An arginine on a helix of the biofilm development protein YmgB/AriR from Serratia is the landmark of this binding site, offering both a charged tip and a long hydrocarbon stem. A tyrosine and a glutamate lie nearby, and a neighboring helix presents a hydrophobic patch edged with polar side chains.

The target sequence is: MIDYSLYGLDNKDVELYREQIYNLVGKSVVQVLSSSKPITKQNILAYLIKEVERQPEDYCQKLHRAAIEVIGVSGR

Our starting minibinder, 90 residues long, is: SETLLELLQALVRQRELFSVRSLIRFMSHAVRAFHDDGATAPDEEAEEMIRLIREVVAEAPPEERAEAERALREMEAMAEEMQRRWRAAQ

The two are predicted to dock like this:
């Protein structure tokens, strides 16, 4: 179970964050494919990590950090 | 394609956006992903990766130190394996 409060997100709104995180993961897949790279954990993580510093808003940065955690723990 | 070293450097550049604990976790996620995918690392890259990881781990507060040291040992082992893979492929 991911504790969203570690990323400054309210655990009461988990359903909303999960949907937004899945959308970010979907975007990362499209971006990785657009770069002619295979869909791998390392390519998705690389995209998300670099994308954090490009976010103009604190909320978007928090969501990207949560997405990194989701991808990082997935598929163990 | 970006190297693991470049990715760790990107994380360190963004350290103000992370707690030390989160930064260590994300470094661990990156190292594990590359390691499990069979990545290699030349000696100088493996050494620099370990140096960056140690630098972050040294900033861990006392209550997080045991977890941070465990993460460090795991990441060091994986980086050394990547180094061994590189040497074997030469």
């Amino acid at each position: 179970m991911i504790d969203y409060s570690l990323y400054g997100l309210d655990n009461k709104d988990v359903e909303l964050y999960r949907e937004q995180i899945y959308n970010l993961v979907g975007k990362s897949v499209v971006q990785v494919l657009s770069s002619s790279k295979p869909i791998t954990k390392q390519n998705i993580l690389a995209y998300l990590i670099k994308e954090v510093e490009r976010q103009p808003e604190d909320y978007c940065q928090k969501l990207h950090r949560a997405a990194i955690e989701v991808i990082g723990v997935s598929g163990r | 394609s970006e190297t693991l070293l470049e990715l760790l450097q990107a994380l360190v550049r963004q350290r103000e956006l992370f707690s030390v604990r989160s930064l260590i976790r994300f470094m661990s996620h990156a190292v594990r992903a590359f390691h499990d995918d069979g990545a290699t690392a030349p000696d100088e890259e493996a050494e620099e990766m370990i140096r960056l990881i140690r630098e972050v781990v040294a900033e861990a507060p006392p209550e997080e130190r045991a977890e941070a040291e465990r993460a460090l040992r795991e990441m060091e082992a994986m980086a050394e394996e990547m180094q061994r893979r590189w040497r074997a492929a030469q």

At the outset, the binder's first helix lies against target Ala46, Ile49 and Glu53. The following loop meets that arginine, Arg65, and the second helix runs from target Tyr7 and Glu69 to Lys41 and Gln42. Each mutant is compared with the parent sequence, meaning the best design up to that point. All structures and effects here come from computation, with nothing measured at the bench.

## Glutamate at position 26

What's the binding verdict on p.Phe26Glu? Unfavorable: predicted binding is far weaker. Binder Phe26, on the second helix, nestles among target Tyr7, Arg65, Ile68 and Glu69, and with glutamate there the model finds no reliable bound arrangement. Arg65 might look like a welcoming partner, but the new carboxylate would probably be partly buried and close to the negative charge of Glu69. We keep the starting sequence.

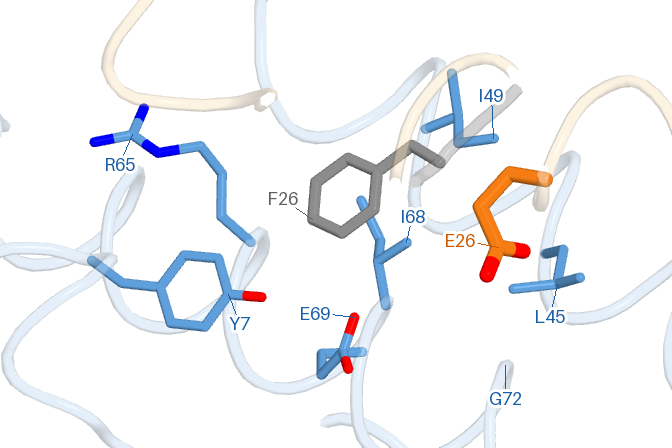
The site of p.Phe26Glu, overlaid on the parent's pose, with the old side chain in gray, the new one in orange, and target residues including Tyr7, Arg65, Ile68 and Glu69 in blue. Here and below, any dashes link polar atoms that lie close in one sampled model; a bond that most other predictions lack is treated as absent in the text.

## Valine at position 29

Can we order p.His29Val without worrying about losing binding? No, binding is expected to drop sharply. One turn further along the helix, binder His29 hydrogen-bonds to target Glu69 and rests against both it and Gly72. The valine mutant cannot be placed with confidence. A short, branched hydrocarbon has no way to make that hydrogen bond, which may explain the loss.

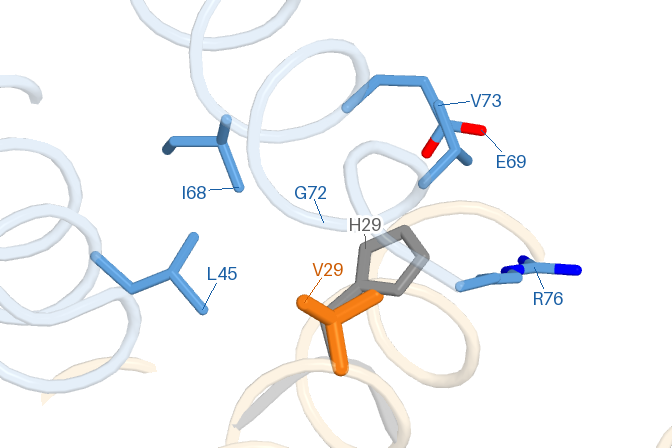
The p.His29Val mutant laid onto the parent's pose, near target Glu69, Gly72 and Arg76.

## Glycine at position 37

Would the p.Asp37Gly mutant outcompete the parent sequence for the target? Yes, the prediction is that it would. Binder Asp37, at the end of the second helix, touches target Gln42 and hydrogen-bonds to it, whereas glycine only grazes it. Elsewhere, binder Arg13 gains a salt bridge to target Glu53. Perhaps the lost bond is worth little in competition with water, and removing the side chain lets the binder settle differently. This mutant becomes the parent sequence.

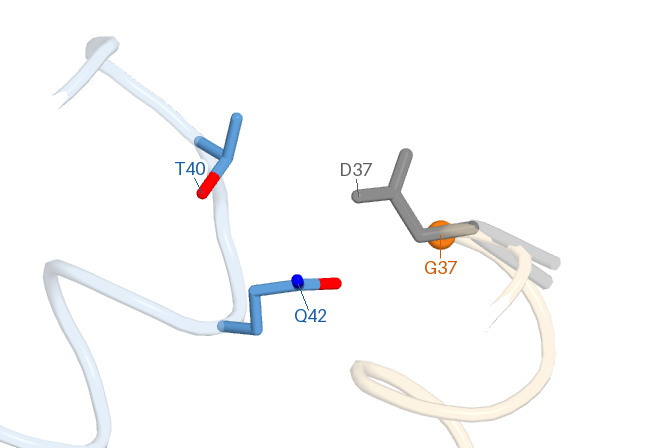
The p.Asp37Gly mutation beside target Thr40 and Gln42.

## Arginine at position 37

Would p.Gly37Arg hurt the binder's grip on the target? Yes, it greatly weakens modelled binding. Glycine's light brush with target Gln42 gives way to a complex with no dependable geometry. Arginine may crowd this end of the interface, and it would bring positive charge toward target Lys41. Glycine stays.

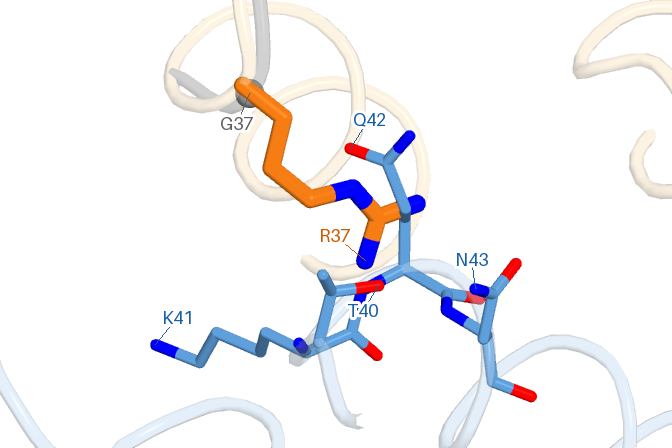
The p.Gly37Arg mutant superimposed on the parent's pose, with target Thr40, Lys41, Gln42 and Asn43.

## Arginine at position 7

Will the target be bound less tightly after p.Leu7Arg? Yes, much less tightly, according to the prediction. Binder Leu7, on the first helix, leans on target Ala46 in the hydrophobic patch. With arginine, no convincing complex emerges. Covering a nonpolar surface with a charged group means stripping water from that charge, probably with little in return here.

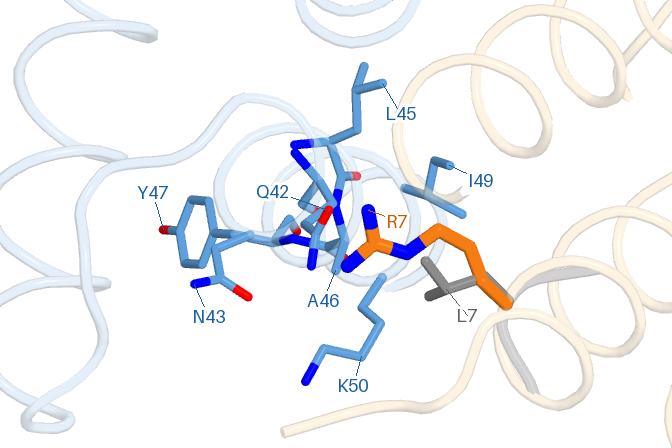
The p.Leu7Arg mutant set onto the parent's pose, facing target Ala46, Ile49 and Lys50.

## Leucine at position 32

What's the verdict on p.Arg32Leu? Unfavorable: computed binding is far weaker. Binder Arg32, on the second helix, sits close to target Arg76, so you might expect relief from removing a like charge. Yet the leucine mutant has no trustworthy placement on the target. The contacts do not explain this result, and Arg32 remains.

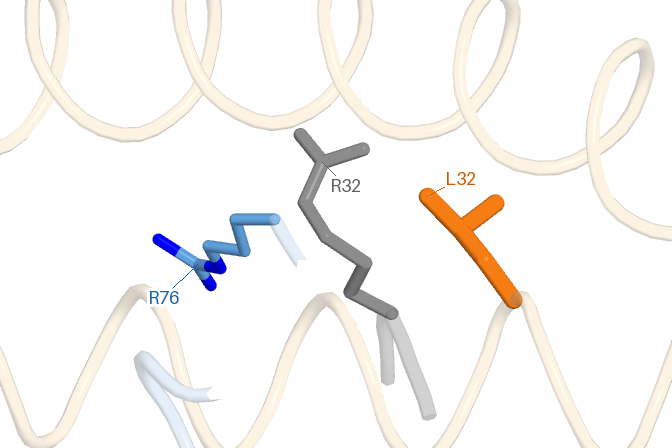
The p.Arg32Leu mutant overlaid on the parent's pose, next to target Arg76.

## Tyrosine at position 26

Can we order p.Phe26Tyr without fear of losing binding? No, predicted binding falls steeply. Tyrosine keeps phenylalanine's contacts with target Tyr7, Arg65 and Ile68, loses the one with Glu69, and adds a hydrogen bond to the Arg65 backbone. One reading is that a rigid ring lengthened by a hydroxyl fits this pocket poorly, even when the hydroxyl finds a partner.

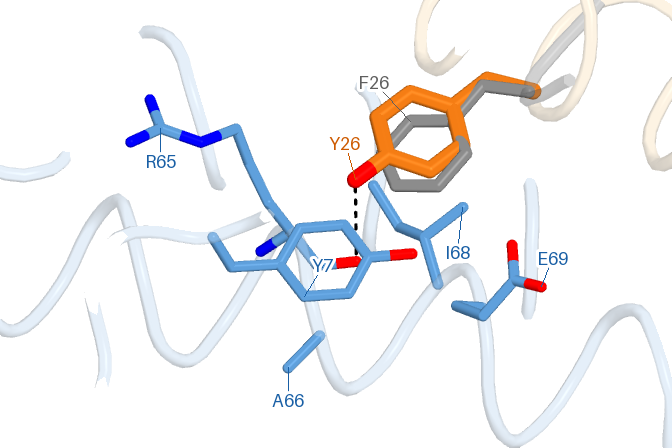
The p.Phe26Tyr mutation among target Tyr7, Arg65, Ile68 and Glu69.

## Arginine at position 29

Would the p.His29Arg mutant outcompete the parent sequence? No, it is predicted to lose by a wide margin. In the current parent, binder His29 hydrogen-bonds to target Glu69 and Arg76 while lying against Gly72. Arginine leaves the binding mode uncertain. It could in principle pair with Glu69, but it is longer and would repel Arg76. Taken with valine, this suggests a need for histidine's compact ring, which can both donate and accept hydrogen bonds.

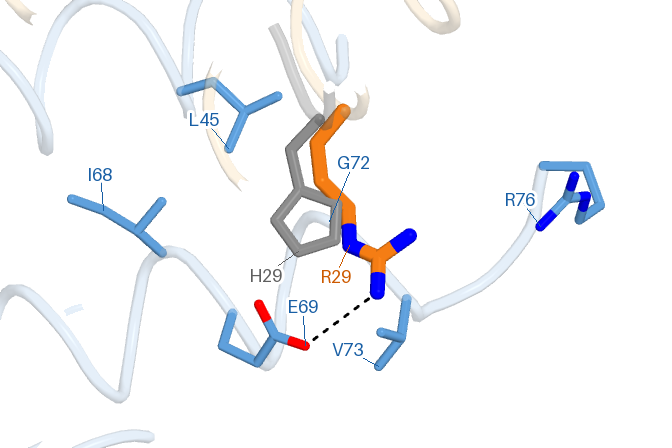
The p.His29Arg mutation with target Glu69, Gly72 and Arg76.

## Alanine at position 1

Would p.Ser1Ala hurt the binder's grip? No, modelled binding holds steady. Serine and alanine alike only skim target Lys37 from the binder's terminal loop. The hydrogen bond from binder His29 to target Arg76 disappears, hinting that this particular bond is dispensable. With no clear gain, the parent sequence keeps serine.

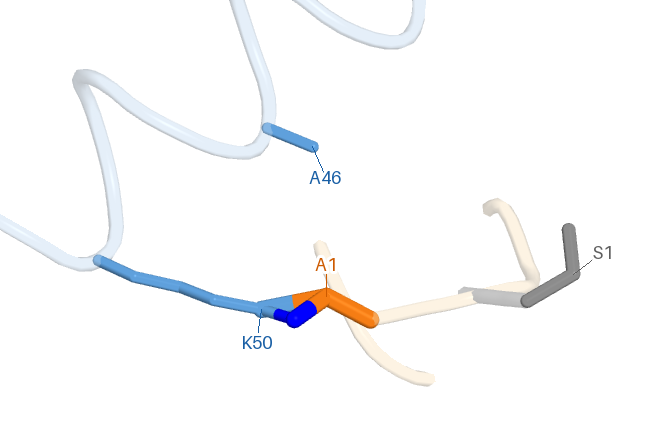
The p.Ser1Ala mutation, with the parent binder laid onto the new pose and target Ala46 and Lys50 drawn.

## Threonine at position 33

Will the target be bound less tightly after p.Ala33Thr? Yes, the computed hold is looser. Binder Ala33, on the second helix, fits against target Lys41 and Gln42. Threonine retains both and also reaches Leu45. Touching more need not mean fitting better: its branched side chain may crowd a close approach, and it is less comfortable in a helix than alanine.

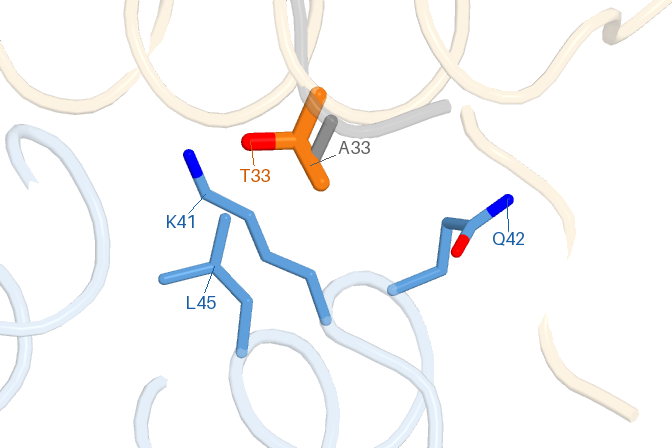
The p.Ala33Thr mutation against target Lys41, Gln42 and Leu45.

## Methionine at position 18

What's the binding verdict on p.Phe18Met? Favorable: stronger predicted binding. Binder Phe18, in the loop between the first two helices, lies against target Arg65, which methionine only brushes in this model. Meanwhile, binder Leu7 gains contact with target Lys50, and binder Arg25 loses its packing against Glu69. A flexible side chain may let the helices seat better, though the contacts give no clear cause. We carry Met18 forward alongside Gly37.

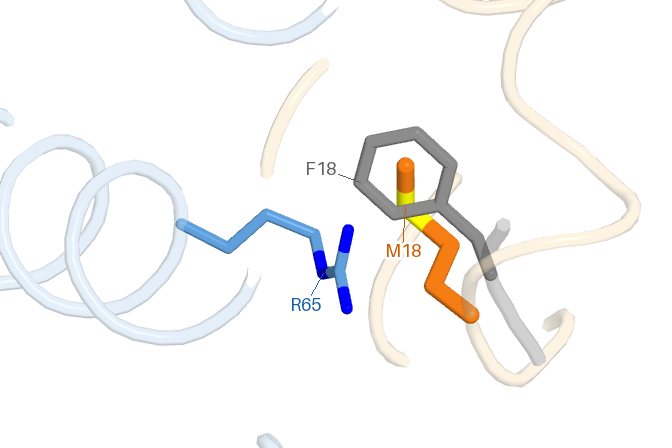
The p.Phe18Met mutation beside target Arg65.

## Glutamine at position 7

Can we order p.Leu7Gln and count on keeping our binding? No, a large drop is predicted. Binder Leu7 now touches target Ala46, Ile49 and Lys50, while the glutamine mutant finds no well-defined position on the target. Since neutral glutamine fares badly just as arginine does, the likely common problem is the loss of a hydrophobic side chain over this patch.

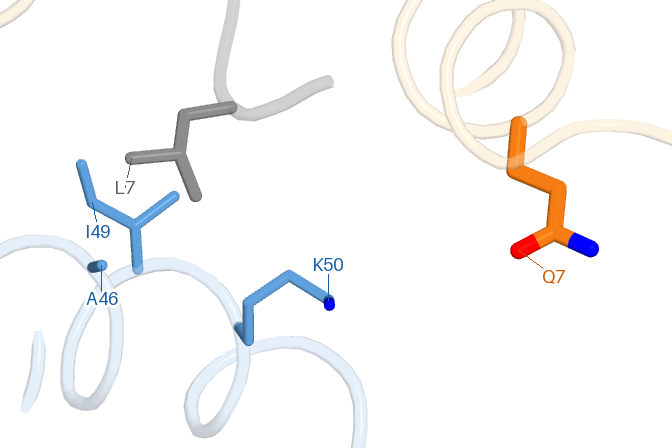
The p.Leu7Gln mutant superimposed on the parent's pose, with target Ala46, Ile49 and Lys50.

## Glutamine at position 26

Would the p.Phe26Gln mutant outcompete the parent sequence? Yes, and by a large predicted margin. Glutamine gives up the ring's contact with target Glu69 but still fits against Tyr7, Arg65 and Ile68, and it hydrogen-bonds to Tyr7 and the Arg65 backbone. Binder Ser22 also gains contact with Tyr7 and a hydrogen bond to the backbone of target Leu6, while binder Ala33 loses its packing against Gln42.

Why might glutamine differ from the earlier replacements? Glutamate has nearly the same shape, but it is charged and cannot donate a hydrogen bond. Tyrosine also reaches the Arg65 backbone, but with a bulky ring. A slim, neutral amide seems to suit the pocket, although those mutants came from earlier parents. Gln26 joins the parent sequence.

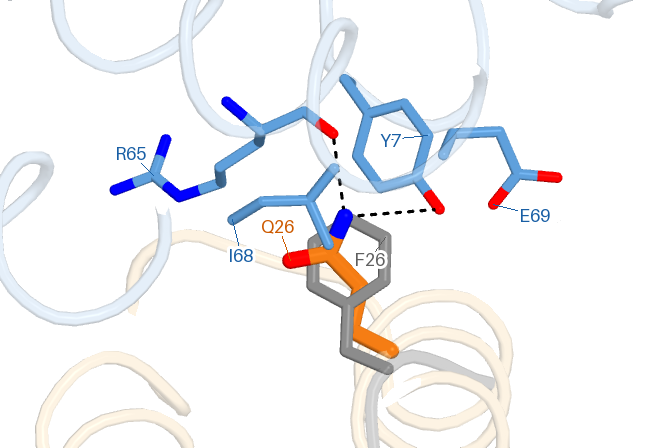
The p.Phe26Gln mutation surrounded by target Tyr7, Arg65, Ile68 and Glu69.

## Histidine at position 34

Would p.Phe34His hurt the binder's grip? Yes, the model has it weakening severely. Binder Phe34, late in the second helix, covers target Gln42, and histidine yields no credible docked structure. Both side chains are aromatic, so histidine's greater polarity is a plausible culprit.

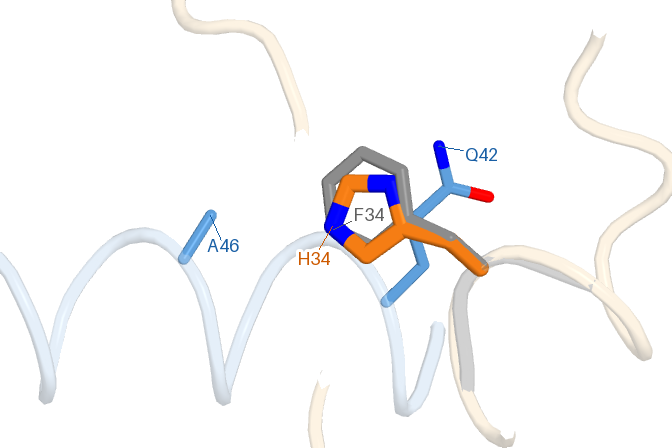
The p.Phe34His mutant laid onto the parent's pose, near target Gln42 and Ala46.

## Leucine at position 34

Will the target be bound less tightly after p.Phe34Leu? No, about equally tightly in the prediction. Leucine rests on target Gln42 just as phenylalanine does. Set beside histidine, this suggests that hydrophobic character matters more here than a ring. The parent sequence retains Phe34.

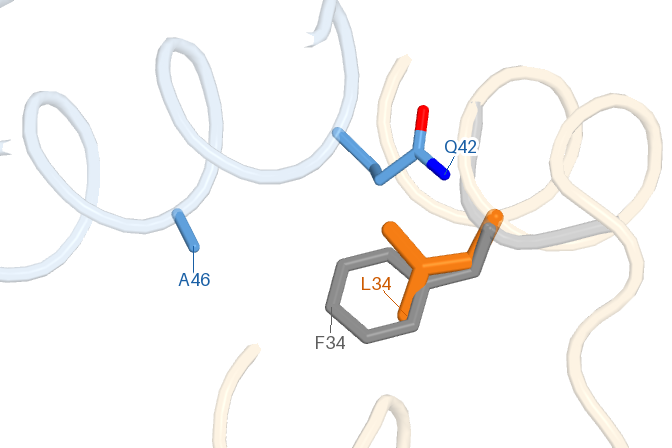
The p.Phe34Leu mutation next to target Gln42 and Ala46.

## Valine at position 52

What's the verdict on p.Leu52Val? Unfavorable: expected binding is much weaker. Neither leucine nor valine at this position on the binder's third helix makes lasting contact with the target. Even so, the binder shifts in the site, and its Glu2 loses a salt bridge to target Lys37. The shorter, branched valine may disturb the packing that supports the binding helices. Leucine stays.

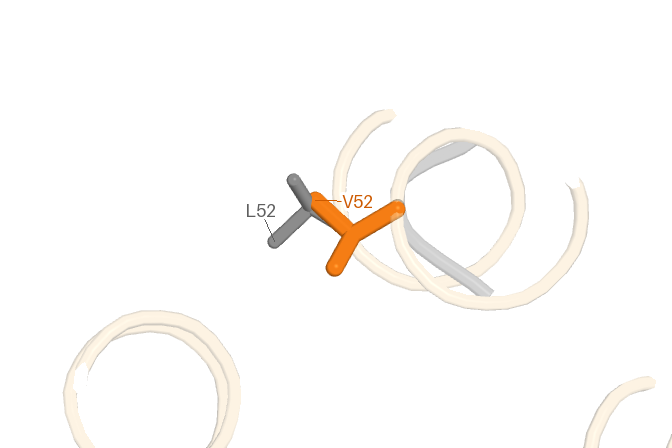
The p.Leu52Val mutation, with no target residue near enough to draw.

## What the target asks of a binder

The best design overall is p.Phe18Met + p.Phe26Gln + p.Asp37Gly, predicted to bind far better than the start, with a confidently modelled interface.

Its sequence is: SETLLELLQALVRQRELMSVRSLIRQMSHAVRAFHDGGATAPDEEAEEMIRLIREVVAEAPPEERAEAERALREMEAMAEEMQRRWRAAQ

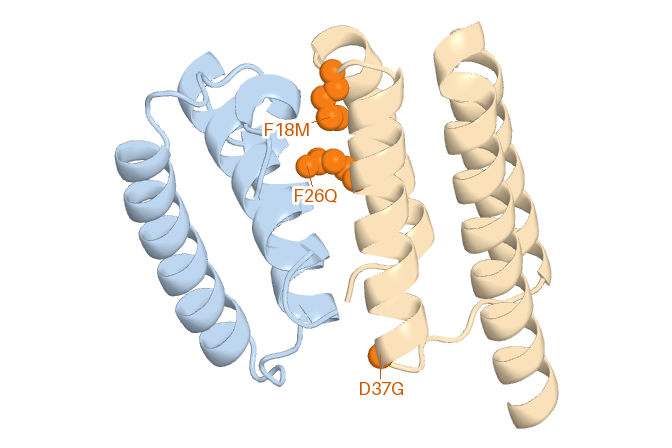
The whole final complex, with the target in pale blue, the binder in pale orange, and the changes p.Phe18Met + p.Phe26Gln + p.Asp37Gly as orange spheres.

So what do the predictions favor? At the center, they favor neutral, well-fitted hydrogen bonding: binder Gln26 for target Tyr7 and the Arg65 backbone, and binder His29 for Glu69. On the flanks, they prefer hydrophobic side chains, with binder Leu7 over target Ala46 and Ile49, flexible Met18 beside Arg65, and phenylalanine or leucine at position 34 against Gln42. Near target Lys41 and Gln42, small residues do best at binder positions 33 and 37. Modelled salt bridges from binder Glu2, Arg13 and Arg25 border the site, though no mutant tests them directly.

The predictions argue against negative charge or a larger ring at binder position 26, polar replacements at 7 and 34, valine or arginine at 29, and added bulk at 33 and 37. They also favor keeping the binder's Arg32 and Leu52, whose value you would not guess from their contacts with the target.